Interviewer: The target is 2-C-methyl-D-erythritol 4-phosphate cytidylyltransferase from Blochmanniella pennsylvanica: MLKKKIPYITAILPAAGTGKRMKSLLPKQYCTIGDKTLIEHSMNALLCQSCIRHCIVVINARDHWFRQLSISYDPRVSVVVGGHTRADSVMAGLQHVKKSVWVIVHDAVRPCLHHEDLLRLFEITKFSQVGGILAIPICNTIKRTYCGTNFIRYTVNRENLWHALTPQLFNYDLLKYCLKKALKNRVTVTDEASALEYCGYKSIVIHGRSDNIKVTHQNDLKLANFYLSKLYKKT

The starting design is an 80-residue minibinder: MKMKAVKNIEILSAKKLKSDDPEWRRLKVKFKYKGKKRKVIVWYYKEEDISGFKKGQLVNVVFRVSKKGNEKPFAAVTQD

A model of the two together, with the target as the first chain:
């Protein structure tokens, strides 16, 4: 039986978004739960793993907040200026990766990531040449409407449908190649996996936890606070 | 801890600090708040237009507020 070690992994957090701020003054990744911002919680979930040797945070050129955080001075953390889109920002991060076969891309506003989900995701490195993502099965009934209307056309068969999450873990060379190709051909890339799909590579879903939520609205902060309180009590 | 935004704070002074970072710069912005002189460091990208942080200009300041109610300046943002 071959026994394989988890290789060193470089993390990339795209955080250059110019989306609407909560009350127009604060980007959502800098909202706080407890003593830490959402971006700090999201980064710490990764940096607690010994195989994550480096974390590249991709920020907006006009970001006045990240360098105020003490985590920005952690020797494992590098700061990179991103582009106009998420895909451009991930590409900017990929260009700063050093000596890493695998990269992991994680949203700056998913603070509730469990180490158990990470460990399951890391196992992909032992048997895949491509990579995979955390995801959860669709549990709600999904309706398709007629184009441009609110009239229901039909119920989508949800068998084999998944909500994509982050982190997403991929071979560095493949992700960089596919993302570059998708950007060159102006293909809409919604997540890292979609770049691999465009290039014909097959990636894997790993059943993740439903509490790995993305904070997008004020009510999500309350829910994230609850999940984080449970996470920290077990440690 | 939570974030508190205070609008329309007048800048008393703004001084560029020395920087060893190849791409990022620091601006020390001083202002008066609740009768006391306070300061905040504004990190900015080397080509950013920072004219909005001049003496006499109005900015919005975001504070971190501790459980005890202590307000520590976190960021300054120019007004639209």
């Amino acid at each position: 039986m071959l026994k394989k070690k988890i290789p060193y992994i470089t993390a990339i957090l795209p955080a250059a978004g110019t989306g609407k701020r909560m009350k127009s003054l604060l980007p959502k990744q800098y909202c706080t739960i407890g003593d830490k911002t959402l971006i700090e919680h999201s980064m710490n979930a990764l940096l607690c793993q010994s195989c994550i040797r480096h974390c590249i945070v991709v920020i907006n050129a006009r970001d006045h907040w990240f360098r105020q955080l003490s985590i920005s001075y952690d020797p494992r953390v590098s700061v990179v200026v991103g582009g106009h889109t998420r895909a451009d920002s991930v590409m900017a991060g990929l260009q700063h990766v050093k000596k890493s076969v695998w990269v992991i891309v994680h949203d700056a506003v998913r603070p509730c990531l469990h180490h158990e989900d990470l460990l399951r995701l890391f196992e992909i490195t032992k048997f895949s040449q491509v990579g995979g993502i955390l995801a959860i099965p669709i549990c709600n009934t999904i309706k398709r409407t007629y184009c441009g209307t609110n009239f229901i056309r039909y119920t989508v068969n949800r068998e084999n449908l998944w909500h994509a999450l982050t982190p997403q873990l991929f071979n560095y060379d493949l992700l960089k190649y596919c993302l570059k190709k998708a950007l060159k051909n102006r293909v809409t890339v919604t997540d890292e996996a979609s770049a691999l799909e465009y290039c014909g590579y097959k990636s894997i879903v790993i059943h993740g936890r439903s509490d790995n939520i993305k904070v997008t609205h004020q009510n999500d902060l309350k829910l994230a606070n609850f999940y984080l309180s449970k996470l920290y009590k077990k440690t | 801890m939570k974030m508190k935004a205070v609008k329309n704070i007048e800048i008393l002074s703004a001084k560029k600090l020395k920087s060893d970072d190849p791409e990022w710069r620091r601006l020390k912005v001083k202002f008066k708040y609740k009768g006391k002189k306070r300061k905040v460091i504004v990190w900015y990208y080397k080509e950013e237009d920072i004219s909005g942080f001049k003496k006499g200009q109005l900015v919005n300041v975001v504070f971190r507020v501790s459980k005890k109610g202590n307000e520590k300046p976190f960021a300054a943002v120019t007004q639209d």

How does it sit?

Designer: All structures and binding effects here are computed, not measured. The binder lays its strands against target loops and a short helix. Its Trp24, Trp43 and Tyr45 cover the target's Ile59, Ala61, Arg67, Tyr73 and Val81. Its Phe74, Ala75 and Val77 gather around target Trp65, while Asp21 and Glu48 form salt bridges to target Arg67 and Arg62, respectively.

Interviewer: Does p.Trp43His/p.Tyr45His enhance binding?

Designer: No, predicted binding is essentially unaltered. On the third strand, His43 trades packing against target Tyr73 for hydrogen bonds to it and Gln68. His45 keeps target Val81 but loses Ala61. The polar gains may offset the smaller rings.

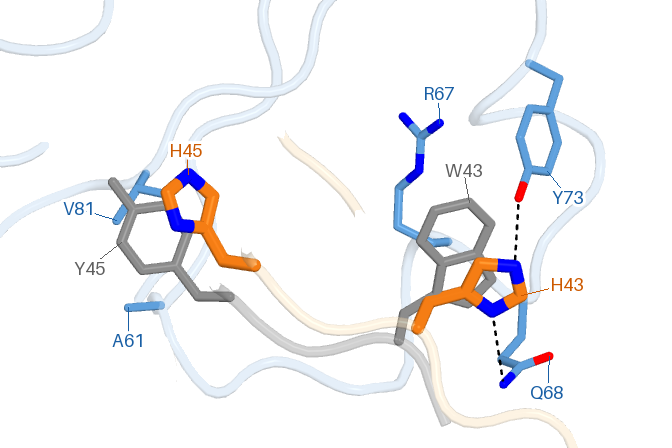
The p.Trp43His/p.Tyr45His substitutions near target Ala61, Arg67, Gln68, Tyr73 and Val81, with old side chains gray, new ones orange and target residues blue. Only one of the repeated predictions is pictured each time, with dashes for its possible hydrogen bonds; some don't hold up in repeat predictions, and the text doesn't count them.

Interviewer: Would it bind better or worse after p.Met1Leu/p.Glu23Tyr/p.Ile41His?

Designer: Worse, apparently, with no reliable placement predicted. Met1 lies against target Asp35, and the backbones of Met1 and Ile41 hydrogen-bond to target Thr32 and Gln68, respectively. Glu23 has no steady partner. No single substitution can be blamed.

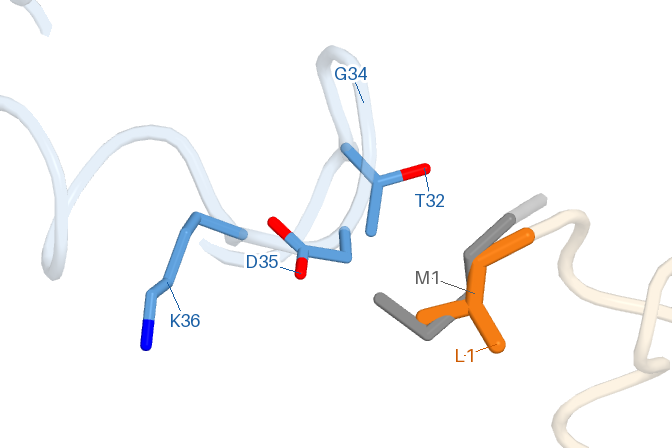
The p.Met1Leu substitution near target Thr32 and Asp35.

Interviewer: Does p.Ile41Ser/p.Phe74Arg/p.Ala75Trp make it bind better?

Designer: No, modelled binding stays about the same. Ser41 keeps the bond to target Gln68, which needs only backbone. On the fifth strand, Arg74 gives up phenylalanine's packing on target Trp65, Gln68 and Leu69, while Trp75 covers Trp65 and reaches Leu26. One large ring perhaps compensates for the other.

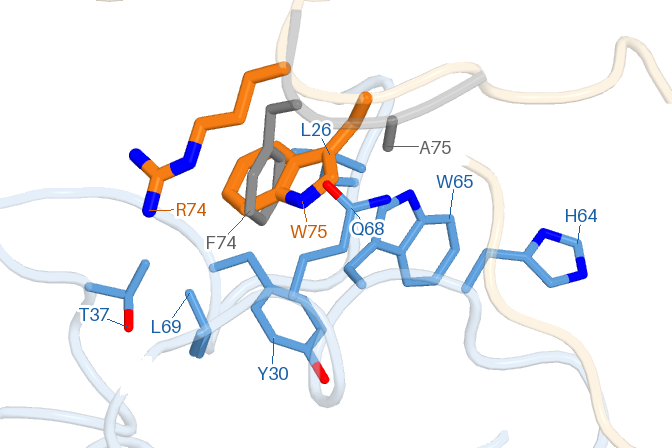
The p.Phe74Arg/p.Ala75Trp substitutions near target Leu26, Trp65, Gln68 and Leu69.

Interviewer: Is p.Lys2Arg an improvement over the current lead?

Designer: No, it's predicted to be on par. Either positive side chain only grazes target Thr32. The binder's Glu48 loses its salt bridge, at no evident cost.

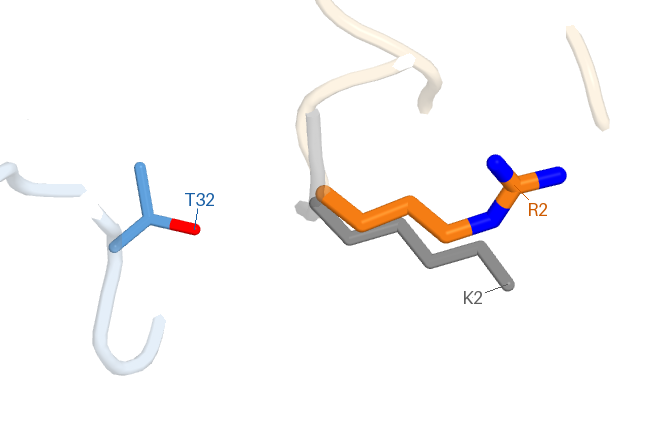
The p.Lys2Arg substitution beside target Thr32.

Interviewer: Does p.Glu48Ala/p.Asn60Tyr enhance binding?

Designer: No, it reduces predicted binding and leaves the placement uncertain. Alanine is too short to reproduce the loop glutamate's contacts with target Arg62 and His64, and tyrosine adds bulk where Asn60 meets target Leu25. Either could be responsible.

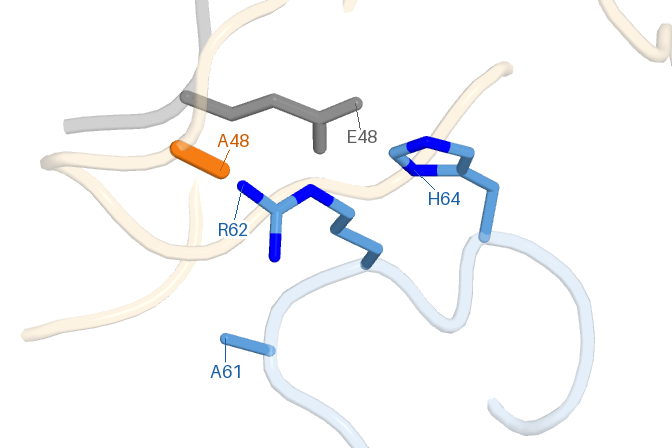
The p.Glu48Ala substitution near target Arg62 and His64.

Interviewer: Better or worse after p.Ile41Val/p.Gln57Asn/p.Ala75Val?

Designer: Neither, it should be similar in the predictions. Val41 retains the backbone bond to target Gln68, and position 57 stays off the interface. Val75 adds target His64 to its Trp65 contact, while the binder's Met1 loses its hydrogen bond. The starting design remains the current lead.

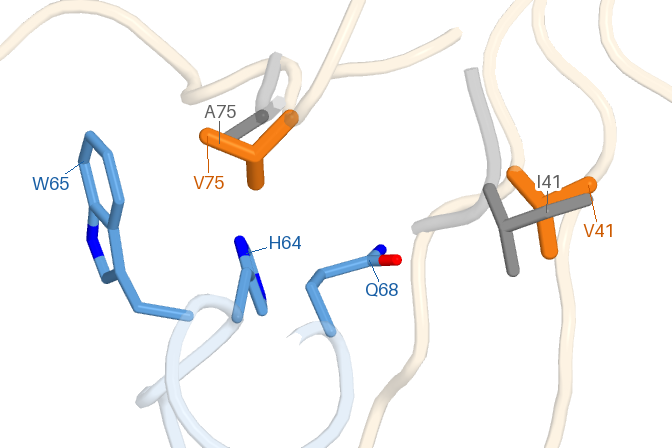
The p.Ile41Val/p.Ala75Val substitutions near target His64, Trp65 and Gln68.

Interviewer: Does p.Val62Phe make it bind better?

Designer: Yes, predicted binding goes up greatly, and this becomes the current lead. The fourth-strand valine only brushes target Leu25 and Leu26, whereas phenylalanine rests against both and Trp65, probably filling a hydrophobic gap. The binder's Trp43 also gains a backbone hydrogen bond to target His64, though Glu48 loses its salt bridge.

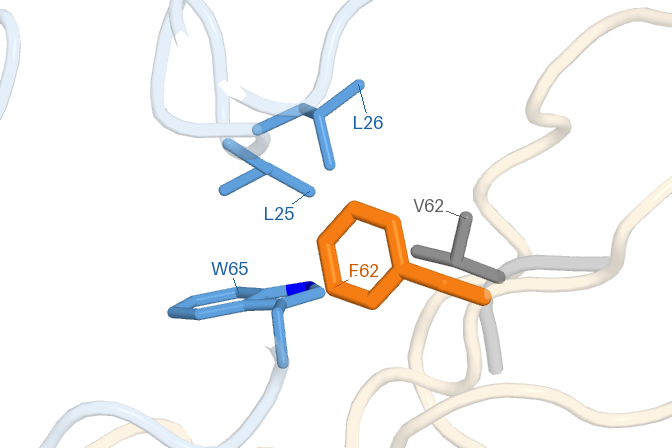
The p.Val62Phe substitution beside target Leu25, Leu26 and Trp65.

Interviewer: Is p.Glu48Phe/p.Phe62Tyr an improvement?

Designer: No, it's a predicted step backward. Phe48 lies against target Arg62 and His64, giving up the hydrogen bond to His64. Tyr62 keeps phenylalanine's contacts and hydrogen-bonds to the backbone of target Leu25. Burying a hydroxyl may cost more than that bond repays, but this design doesn't separate the substitutions.

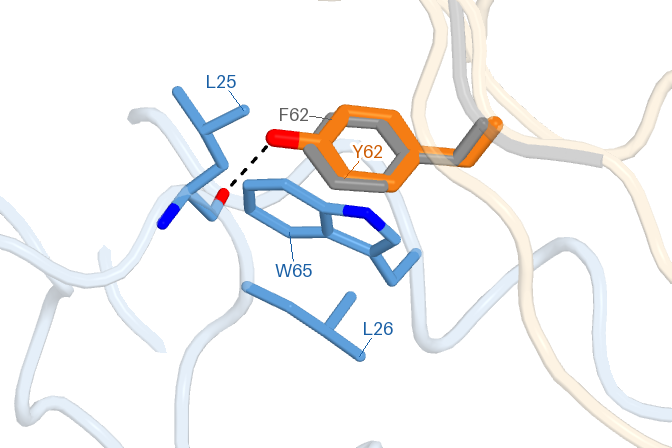
The p.Phe62Tyr substitution beside target Leu25, Leu26 and Trp65.

Interviewer: Does p.Arg25Lys/p.Phe74Val/p.Ala75Phe enhance binding?

Designer: No, it sharply reduces predicted binding. Binder position 25 has no steady contact either way. Val74 barely reaches target Gln68, while Phe75 spreads across target Leu26, Tyr30, Trp65, Gln68 and Leu69. The binder's Met3 and Lys7 lose their leucine contacts, so the new ring may disturb neighbouring packing, though the cause isn't isolated.

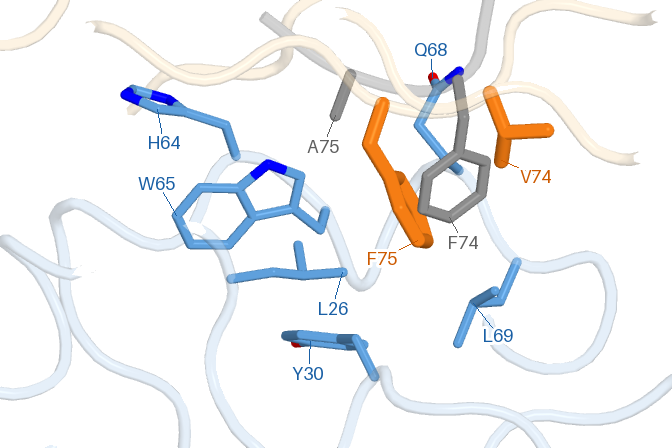
The p.Phe74Val/p.Ala75Phe substitutions near target Leu26, Tyr30, Trp65, Gln68 and Leu69.

Interviewer: Better or worse after p.Asp21Glu/p.Glu48Phe?

Designer: Better, by prediction, so both substitutions enter the current lead. The longer Glu21 keeps the salt bridge to target Arg67. Phe48 again swaps a hydrogen bond for packing, against target Arg62 and His64, whose flat groups can suit an aromatic ring. Neither earns sole credit, but Tyr62 now looks the likelier problem in the earlier pair.

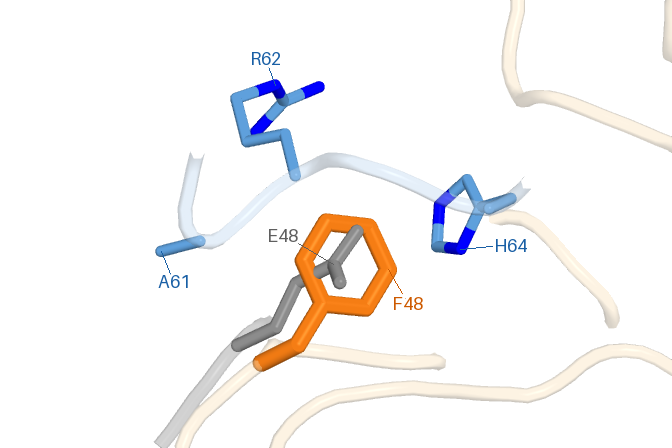
The p.Glu48Phe substitution near target Arg62 and His64.

Interviewer: Does p.Glu23Asp make it bind better?

Designer: No, computed binding stays about the same. This loop position keeps its charge and has no steady target contact before or after.

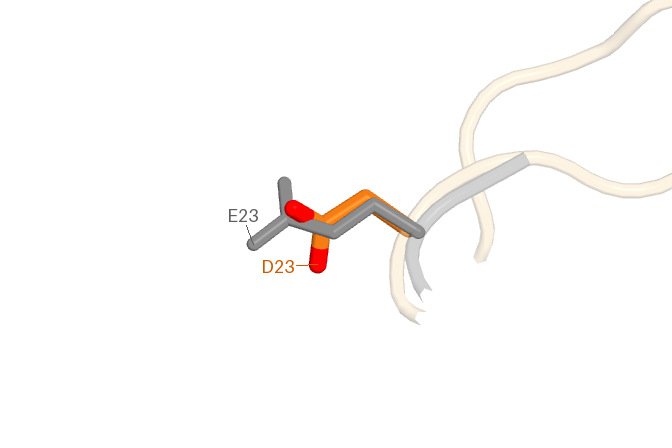
The p.Glu23Asp substitution, with no target residue close enough to show.

Interviewer: Is p.Met3Trp an improvement?

Designer: No, it's a large step backward in the predictions. On the first strand, tryptophan meets only target Leu26, just as methionine does. Meanwhile, the binder's Phe74 loses target Gln68 and Leu69, and its Arg64 loses a hydrogen bond to the backbone of target Asp35. The ring seems to fit poorly in these surroundings.

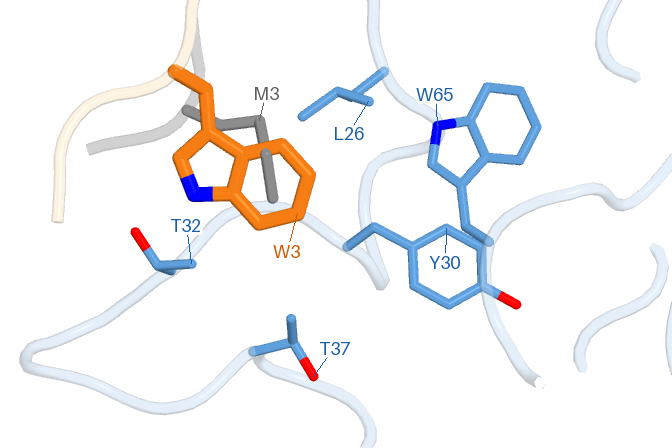
The p.Met3Trp substitution near target Leu26, Tyr30, Thr32 and Trp65.

Interviewer: Does p.Lys7Phe/p.Phe62Leu/p.Ala75Leu enhance binding?

Designer: No, predicted binding falls steeply, with no dependable placement. All three positions meet the patch formed by target Leu25, Leu26 and Trp65. Losing the ring at binder position 62 is a plausible cause, but added bulk at 7 or 75 could also matter.

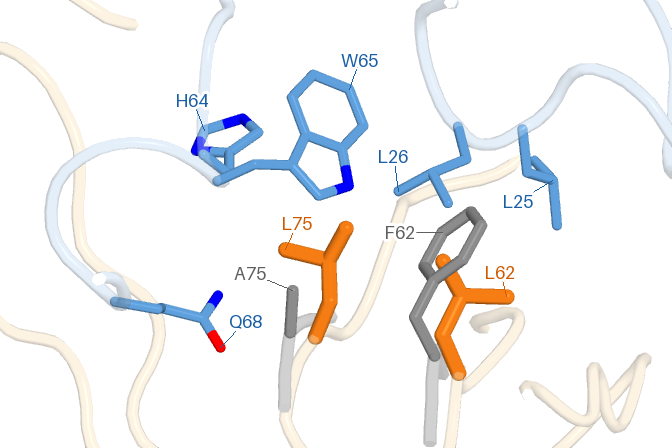
The p.Phe62Leu/p.Ala75Leu substitutions near target Leu25, Leu26 and Trp65.

Interviewer: Better or worse after p.Met3Trp/p.Ala75Val/p.Val77Asn?

Designer: Better, the prediction says, and it becomes the current lead. Trp3 now touches target Thr32 and Trp65 as well as Leu26, and hydrogen-bonds to the backbone of Tyr30. Val75 adds target His64, while Asn77 largely withdraws from His64 and Trp65. Since Trp3 alone fares badly, the fifth-strand substitutions may let it settle differently.

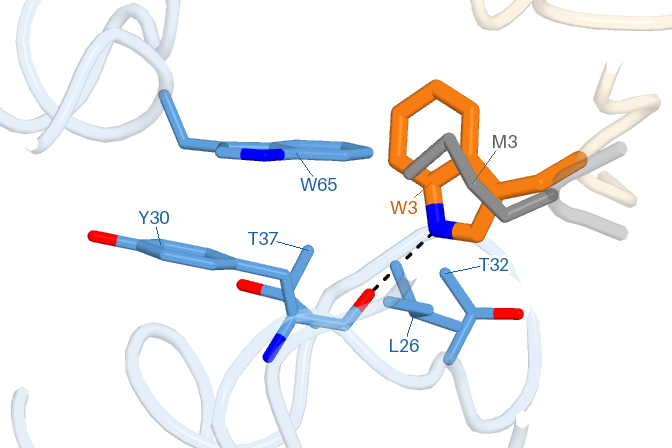
The p.Met3Trp substitution near target Leu26, Tyr30, Thr32 and Trp65.

Interviewer: Does p.Asn60Val make it bind better?

Designer: No, it's predicted to bind worse. Asparagine rests against target Leu25, but valine makes no steady contact, and the binder's Thr78 loses its hydrogen bond to target Arg62. Shape apparently matters more here than hydrophobicity.

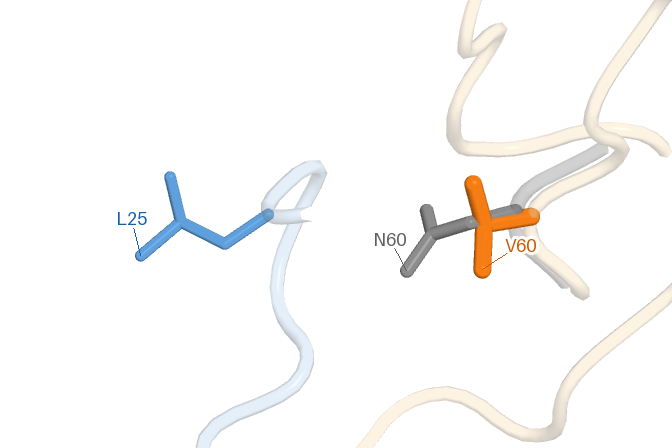
The p.Asn60Val substitution near target Leu25.

Interviewer: Is p.Phe62Gln an improvement?

Designer: No, it's a major predicted step backward, with no trustworthy placement. A flexible, polar amide presumably cannot replace the ring against target Leu25, Leu26 and Trp65.

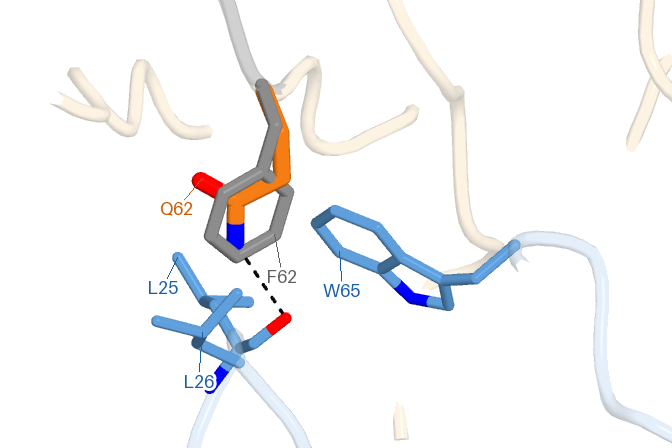
The p.Phe62Gln substitution near target Leu25, Leu26 and Trp65.

Interviewer: Which design is best overall?

Designer: The one carrying p.Met3Trp/p.Asp21Glu/p.Glu48Phe/p.Val62Phe/p.Ala75Val/p.Val77Asn, with a confidently modelled interface and far better predicted binding than the start. Its sequence is: MKWKAVKNIEILSAKKLKSDEPEWRRLKVKFKYKGKKRKVIVWYYKEFDISGFKKGQLVNVFFRVSKKGNEKPFVANTQD

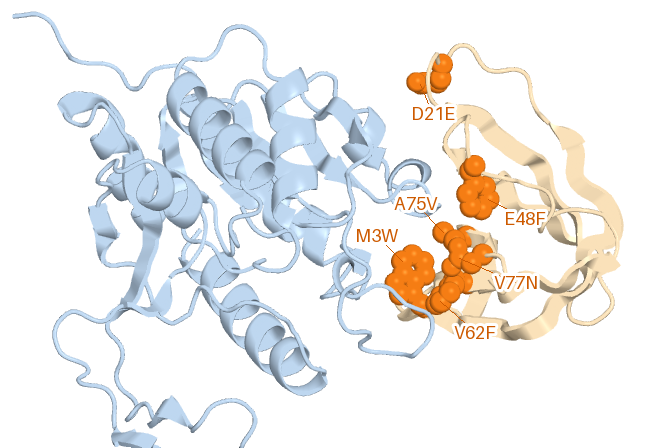
The final complex, with the target pale blue, the binder pale orange and side chains that differ from the start as orange spheres.

Interviewer: What does this target want from a binder?

Designer: The predictions most clearly favor phenylalanine at binder position 62, against target Leu25, Leu26 and Trp65. They favor Trp3 there too, but only alongside Val75 and Asn77, and asparagine over valine at 60. Around target Arg62, His64 and Arg67, they favor Phe48 together with the acidic Glu21.

Aromatics at binder positions 24, 43, 45 and 74 carry much of the remaining interface, although histidines are tolerated at 43 and 45. Position 41 bonds through its backbone and accepts smaller side chains.

The predictions argue against a small or polar residue at 62, and against adding bulk near target Trp65 without considering its neighbours.